Side-chain swaps in a nanobody against toluene-4-monooxygenase system protein D

The target is bacterial toluene-4-monooxygenase system protein D: MTLHAKYSGQNDPNEALHNNNVGPVVRAGDVAHAVVEAAEIDNPDKEIIVDDKLAYVRVMAEDELILKRETLEECLGRPFRMQDLEVNLSSFAGQIEMDSDRVRFYFKHHI

The starting nanobody, numbered sequentially along its chain, is: QVQLQESGGGLVQAGGSLRLSCAASGNIYSLRVMGWYRQAPGKEREFVAAISRTGYAKYADSVKGRFTISRDNAKNTVYLQMNSLKPEDTAVYYCASASGRYWGQGTQVTVSS

Here is the predicted structure of the unmutated complex.
């Protein structure tokens, strides 16, 4: 079951053809809550789509989603390293670039 | 459901201050990050400020140092303290969940020179 088949539920040809949604699927818990908050804070001009399931939280945005370590740490309320995100990351959509200061999920457009 | 109601808008002279309030009701998960957006006539809605449940705040560059967002989680209320107001701050100010799913009706802020 793909995200589009499940959450769209509708036959919108333009939405289906332009699925540029990127972002993580995170194990449910305090890190997942911090990811939702950080996604909204670090990407203020994006519509953030959250699909909250019992075991997982899926967080998506169109084309690009950035999560900063500082923001995750502040939203979590305790020390946070990007490796702590990796341990909680079940999967993701798009491409990923991660360093010690942030993670970037992005859609690789054709040239 | 979540309902958001802004208050505190009005007319103020340049250099003055206003404090906006946003009372929220509904599901606490929908209120994790709350924010303020504004829209001037003929312009696109723009981000002003957002605050996490733990109090971590982010601001648009145009308001940094002049505006302060805060929240009282016990009252489900978010505030925007606006100091050193400029005519360019004239807009309808909206309280919103940062996901963009829930919006208030807006409150007018008018800054006269």
């Amino acid at each position: 079951m793909t995200l589009h088949a499940k959450y769209s539920g509708q036959n919108d040809p333009n939405e289906a053809l332009h699925n540029n949604n990127v972002g993580p699927v995170v194990r449910a818990g305090d890190v997942a809550h911090a990811v939702v908050e950080a996604a909204e804070i670090d990407n203020p001009d994006k519509e953030i789509i959250v699909d909250d399931k019992l075991a997982y939280v899926r967080v998506m945005a169109e084309d690009e989603l950035i999560l900063k370590r500082e923001t995750l740490e502040e939203c979590l309320g305790r020390p946070f390293r990007m490796q702590d995100l990796e341990v909680n990351l079940s999967s993701f959509a798009g491409q990923i670039e991660m360093d010690s200061d942030r993670v970037r999920f992005y859609f690789k457009h054709h040239i | 459901q979540v309902q958001l109601q802004e208050s505190g808008g009005g007319l103020v002279q340049a250099g003055g201050s206003l404090r906006l309030s946003c009372a929220a009701s509904g599901n606490i998960y929908s209120l994790r990050v709350m924010g303020w957006y504004r829209q001037a006539p003929g312009k696109e809605r723009e981000f002003v400020a957002a605050i996490s449940r733990t109090g971590y705040a982010k601001y648009a560059d145009s308001v940094k140092g002049r505006f302060t967002i805060s929240r009282d989680n016990a009252k489900n209320t978010v505030y925007l303290q606006m100091n050193s107001l400029k005519p360019e701050d004239t807009a309808v100010y909206y309280c919103a969940s940062a996901s963009g799913r829930y919006w208030g009706q807006g409150t007018q802020v008018t800054v006269s020179s």

Every structure and outcome here is computed, and none has been confirmed by experiment.

The first round makes the swaps T54N/A98G. The binder's Thr54, in CDR2, hydrogen-bonds to the backbone of target Glu74, while Ala98, in CDR3, rests against target Glu40. With both installed, the binder is predicted to be far superior, and the pair is carried forward. Asn54 bonds to the target backbone at both Glu74 and Cys75, and Gly98 only grazes Glu40. The binder's Arg53 gains a backbone bond to target Glu37, and its Arg32 loses a bond to target His33. The longer amide may suit this helix end, but neither swap can be credited alone.

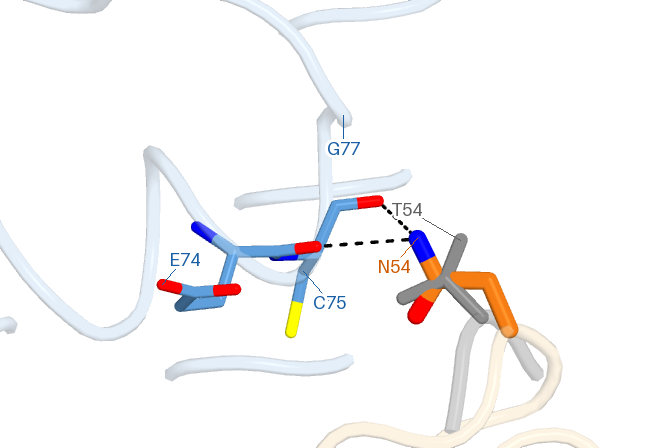
T54N beside target Glu74, Cys75 and Gly77, with the old side chain gray, the new one orange and the target's residues blue. Only one of the repeated predictions is pictured each time, with dashes for its possible hydrogen bonds; the text goes by what most predictions agree on, which may be fewer bonds.

Next comes S52A/Y56F in CDR2, where Ser52 lightly touches target Glu37, Ile41 and Cys75, and Tyr56 lies against target Ile41, Thr71 and Glu74. The computed verdict is an equivalent binder, so the best design so far stands. Both new residues keep the old contacts, suggesting that neither hydroxyl contributes much.

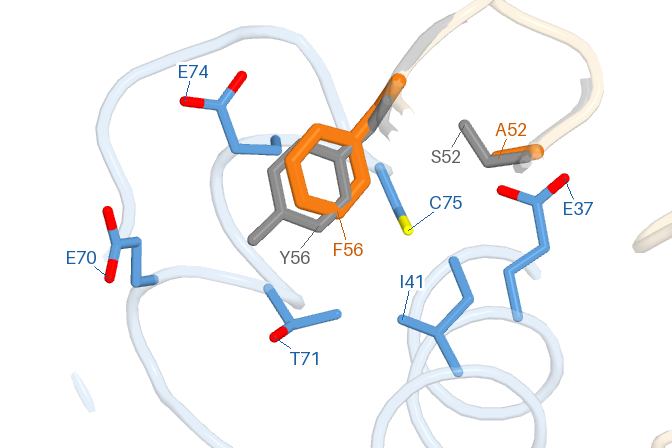
S52A/Y56F with target Glu37, Ile41, Thr71, Glu74 and Cys75.

Consider R32A, which shortens a CDR1 arginine that skims target His33, Val36 and Glu37. It is expected to worsen binding and is not kept. Ala32 still brushes Val36 and Glu37, and the binder's Tyr29 now meets His33 and Val36, but framework Phe47 leaves target Pro44. Arginine's charge may help near this acidic helix even without close contact.

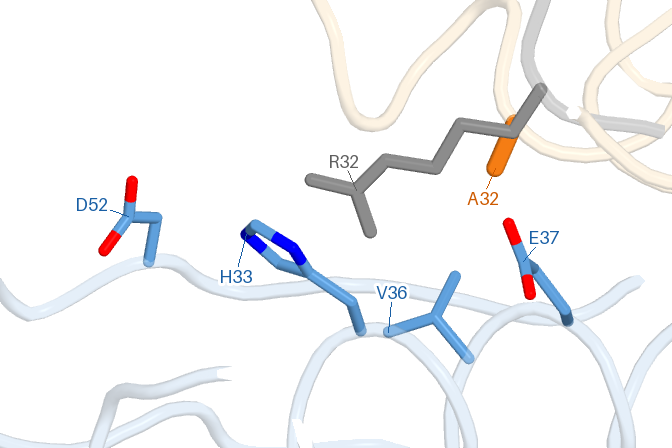
R32A with target His33, Val36, Glu37 and Asp52.

S52T adds a methyl group to the binder serine that sits loosely by target Glu37, Ile41 and Cys75. With it installed, the modelled binder proves far inferior, and serine stays. Thr52 presses on Glu37 and Ile41, and the pose shifts. Binder Tyr29 finds new contacts, but Tyr56 loses target Ile41, Phe47 loses target Pro44, and Arg53 loses its backbone bond. The site seems too tight for a branched side chain.

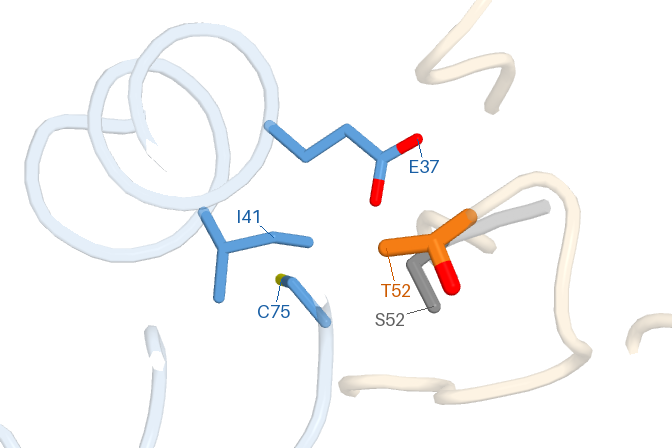
S52T with target Glu37, Ile41 and Cys75.

R32N/G98T replaces two binder residues with only faint contacts, Arg32 at target His33, Val36 and Glu37, and Gly98 at target Glu40. The predicted verdict is a greatly impaired binder, and the pair is dropped. Asn32 leans on Glu37, while Thr98 hardly reaches Glu40. These contacts do not explain the decline, which could reflect lost charge, lost loop flexibility or both.

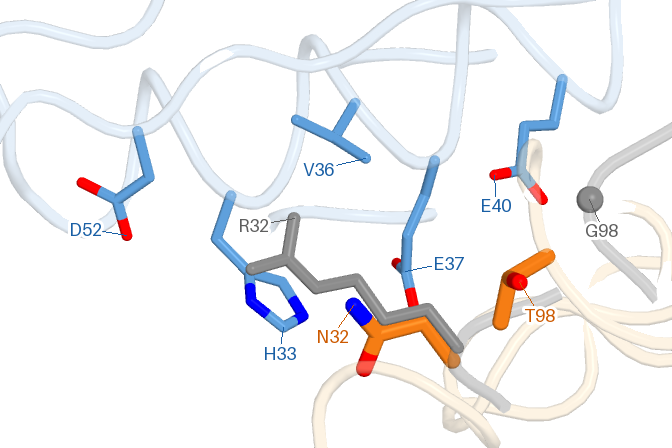
R32N/G98T with target His33, Val36, Glu37, Glu40 and Asp52.

Now take R53N, at a CDR2 residue whose backbone hydrogen-bonds to target Glu37. This swap tends to worsen predicted binding and is set aside. Asn53 keeps the bond, binder Arg32 gains a salt bridge to Glu37, and binder Tyr29 settles on target His33 and Val36. The contacts offer no clear reason for the loss.

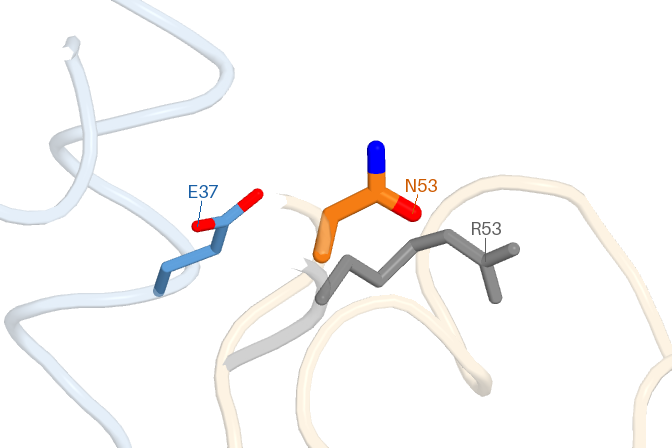
R53N beside target Glu37.

Y56W/G98S enlarges both the binder's ring on target Ile41, Thr71 and Glu74 and its glycine near target Glu40. With these swaps the binder is expected to be far inferior, and neither is kept. No reliable binding pose emerges, so new contacts cannot be read. Either residue might be too large for its place.

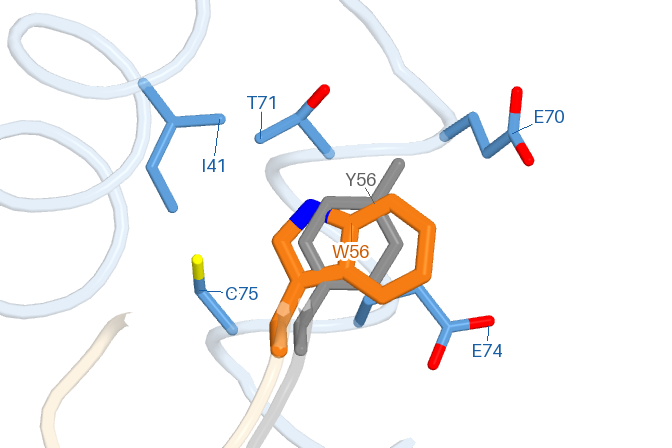
Y56W with target Ile41, Glu70, Thr71, Glu74 and Cys75.

In N54T/G98R, the binder trades Asn54, bonded to the backbone of target Glu74 and Cys75, and Gly98, which grazes target Glu40. The computed verdict is a much impaired binder, leaving the best design so far unchanged. Thr54 holds only Glu74, and the pose shifts, with Arg98 bonding to the target backbone at Pro44 and Lys46 and binder Ser99 gaining bonds to Glu40. The new bonds apparently fail to repay the shift or the lost link to Cys75.

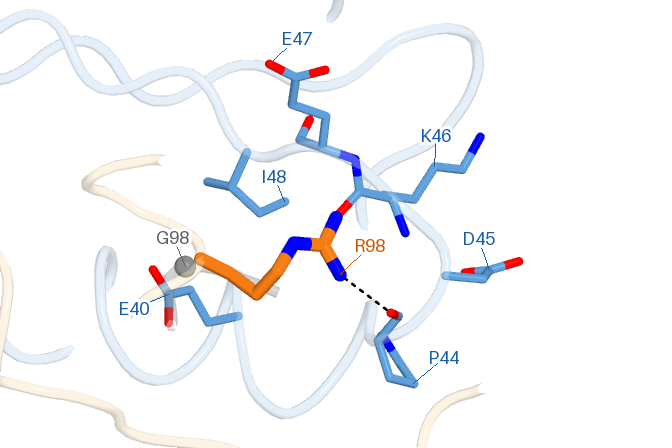
G98R with target Glu40, Pro44, Asp45, Lys46, Glu47 and Ile48.

Consider R53T/S99N. The binder's Arg53 bonds through its backbone to target Glu37, and Ser99, in CDR3, bonds to the backbone of target Glu40. The pair is predicted to improve binding and joins the best design so far. Thr53 keeps the backbone bond, adds a side-chain bond to Glu37 and rests on target His33 and Glu37. Asn99 bonds to the target backbone at Glu40, Asn43 and Lys46 and lies against Glu40, Pro44 and Ile48. Binder Leu31 and Arg32 also gain contacts. Either new polar group could account for the improvement.

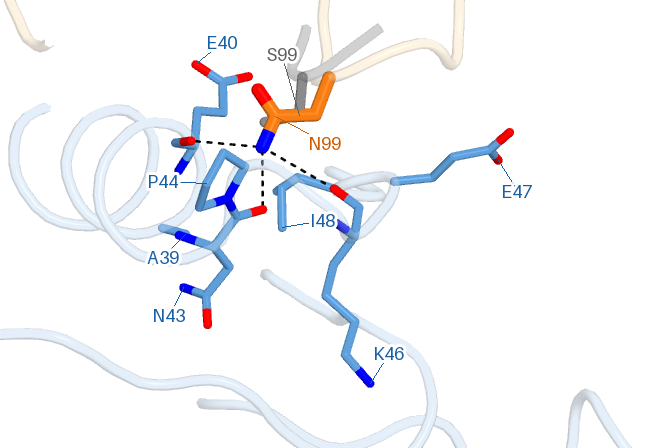
S99N with target Glu40, Asn43, Pro44, Lys46 and Ile48.

V33I lengthens a CDR1 valine that sits on target Glu37, Glu40 and Ile41 and bonds through its backbone to Glu40. With isoleucine installed, the modelled binder is far inferior, so valine remains. Ile33 touches the same residues but loses the bond. Binder Tyr37 and Phe47 also lose their hold on target Pro44, and Asn54 its bond to target Glu74. One extra carbon probably wedges the surfaces apart.

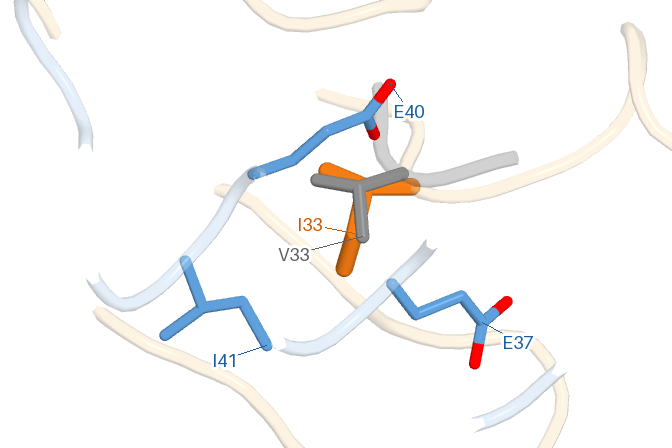
V33I with target Glu37, Glu40 and Ile41.

Y56N/G100N changes the binder's Tyr56, now lying on target Ile41 and Glu74, and its CDR3 Gly100, which skims target Glu47. The predicted verdict is a severely impaired binder, and both are discarded. The variant has no dependable pose. Losing the ring that covers Ile41 is a plausible cause, although Asn100 cannot be excluded.

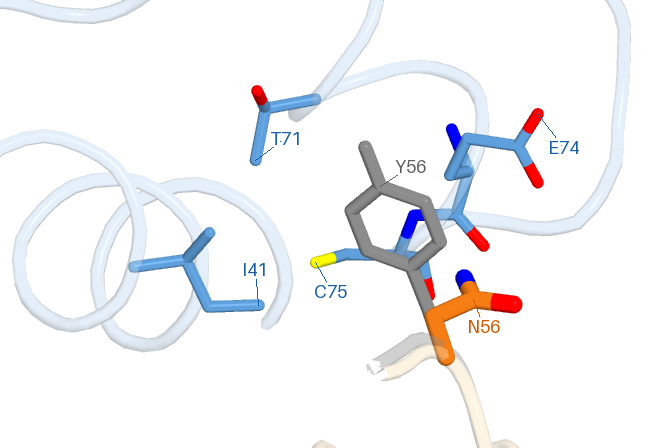
Y56N, overlaid on the earlier pose, with target Ile41, Thr71, Glu74 and Cys75.

Take S52R/G98S, with binder Ser52 loosely facing target Glu37, Ile41 and Cys75, and Gly98 now sharing a backbone-to-backbone bond with target Ile48. The pair is expected to worsen binding sharply and is not adopted. No pose is trustworthy. Arginine is unlikely to fit where threonine seemed crowded, and Ser98 may add to the problem.

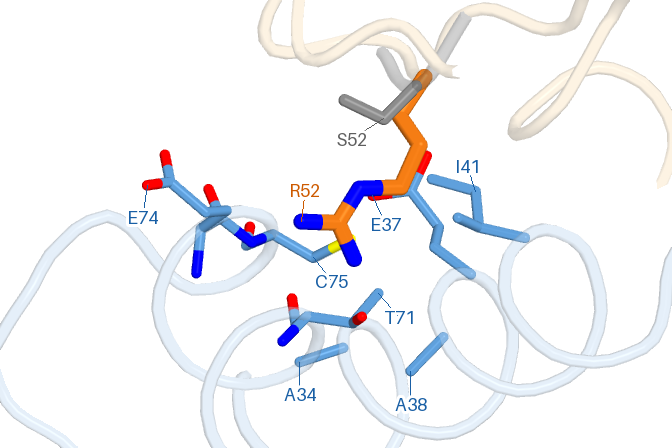
S52R, overlaid on the earlier pose, with target Ala34, Glu37, Ala38, Ile41 and Cys75.

N99S restores serine in place of the binder asparagine that bonds to the target backbone at Glu40, Asn43 and Lys46 and touches Pro44 and Ile48. With it installed, the binder is computed to be about equivalent, and Asn99 stays. Ser99 retains the bonds to Glu40 and Lys46, while binder Leu31 and Arg32 give up their recent contacts. Those extras seem to matter little, which points to Thr53 as the main source of the gain from R53T/S99N.

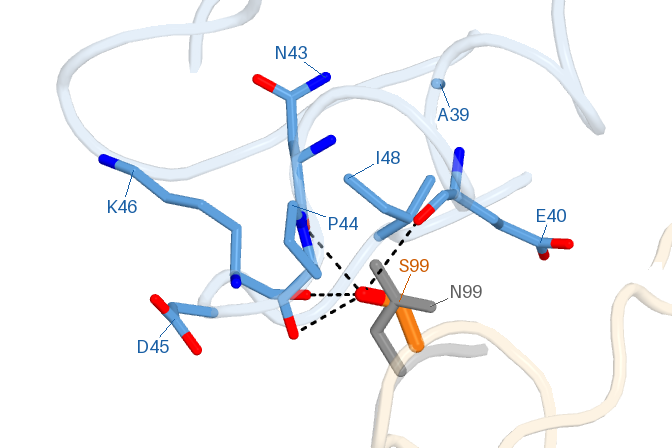
N99S with target Glu40, Asn43, Pro44, Lys46 and Ile48.

S52R/N54I alters two CDR2 residues, the serine near target Glu37, Ile41 and Cys75 and the asparagine bonded to the backbone of target Glu74 and Cys75. The modelled verdict is a greatly impaired binder, and the pair is dropped. It yields no credible pose. Arg52 again brings bulk, and the side chain of Ile54 cannot hydrogen-bond, so either could be responsible.

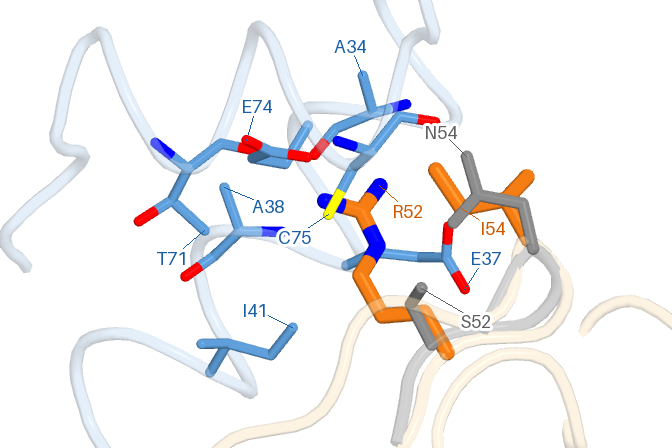
S52R/N54I, overlaid on the earlier pose, with target Glu37, Ile41, Glu74 and Cys75.

Consider G100K, at the binder glycine that only brushes target Glu47. It is predicted to improve binding and is carried forward. Lys100 lies along target Pro44 and bonds to the target backbone at Glu40, Asn43 and Lys46, the sites Asn99 had held. Asn99 now pairs backbones with target Ile48, and binder Tyr37 rests on Pro44, though Arg32 loses a salt bridge to Glu40. The lysine's positive tip probably suits the carbonyl oxygens gathered where the target helix turns into a loop.

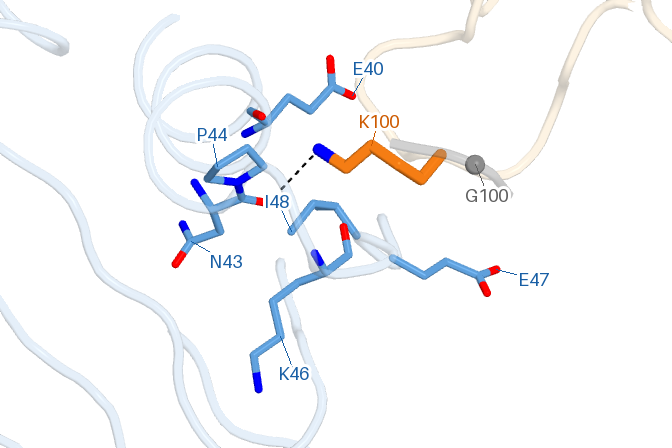
G100K with target Glu40, Asn43, Pro44, Lys46, Glu47 and Ile48.

S52Y/Y56L replaces the binder's serine near target Glu37, Ile41 and Cys75 and its tyrosine on target Ile41, Thr71 and Glu74. With both installed, the binder is expected to be far inferior, and neither survives. No pose can be assigned with confidence. Crowding at position 52 and loss of the ring at 56 are both plausible causes.

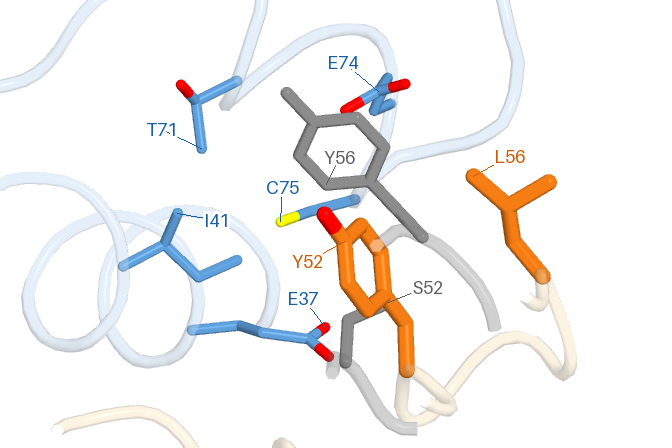
S52Y/Y56L with target Glu37, Ile41, Thr71, Glu74 and Cys75.

Y56F/N99F changes that same tyrosine and binder Asn99, which touches target Ile48 and pairs with its backbone. The computed verdict is a much impaired binder, so the best design so far stands. Phe56 keeps the ring's contacts, and Phe99 keeps the backbone bond while spreading over target Val36, Ile48 and Val50. However, the pose shifts, binder Arg32 leaves Val36, and binder Val33 loses its bond to target Glu40. Since Phe56 was tolerated alongside Ala52, the bulk of Phe99 is the likelier cause.

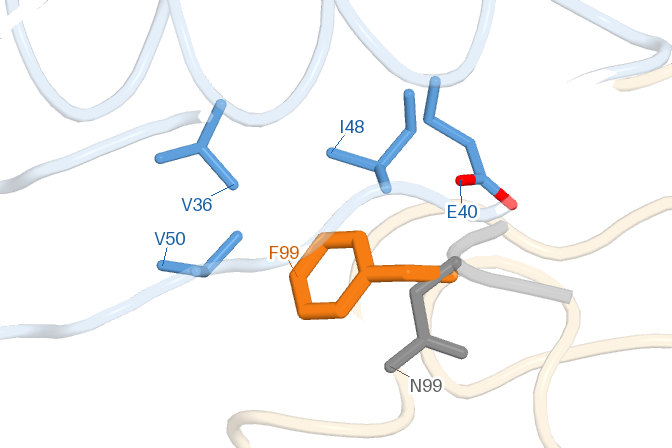
N99F, with the old binder overlaid on the new pose, beside target Val36, Glu40, Ile48 and Val50.

The best design overall carries R53T/T54N/A98G/S99N/G100K and is predicted, with a confidently modelled interface, to bind far better than the start: QVQLQESGGGLVQAGGSLRLSCAASGNIYSLRVMGWYRQAPGKEREFVAAISTNGYAKYADSVKGRFTISRDNAKNTVYLQMNSLKPEDTAVYYCASGNKRYWGQGTQVTVSS

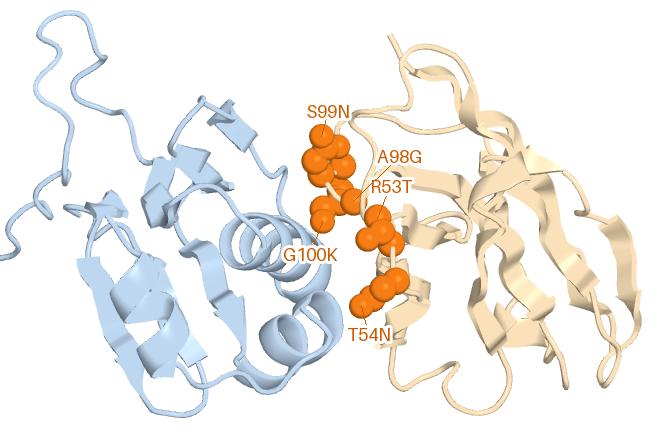
The final complex, with the target pale blue, the binder pale orange and the side chains that differ from the start as orange spheres.

The predictions favor a binder that fits closely over the target helix bearing Glu37, Glu40 and Ile41, with valine at binder position 33, serine or alanine at 52, and tyrosine or phenylalanine at 56. Around this core they favor hydrogen-bond donors: Thr53 for target Glu37, Lys100 for the target backbone at Glu40, Asn43 and Lys46, and probably Asn54 for the backbone at Glu74 and Cys75. Binder Arg32 is worth keeping, as are the framework contacts of Tyr37 and Phe47 with target Pro44, and position 99 accepts asparagine or serine. The main thing to avoid is added bulk at binder positions 33 and 52. Larger residues at 98 and 99, or a ring lost or enlarged at 56, also look unfavorable, though these were tried only in pairs. New contacts are a poor trade when they displace the binder from this fit.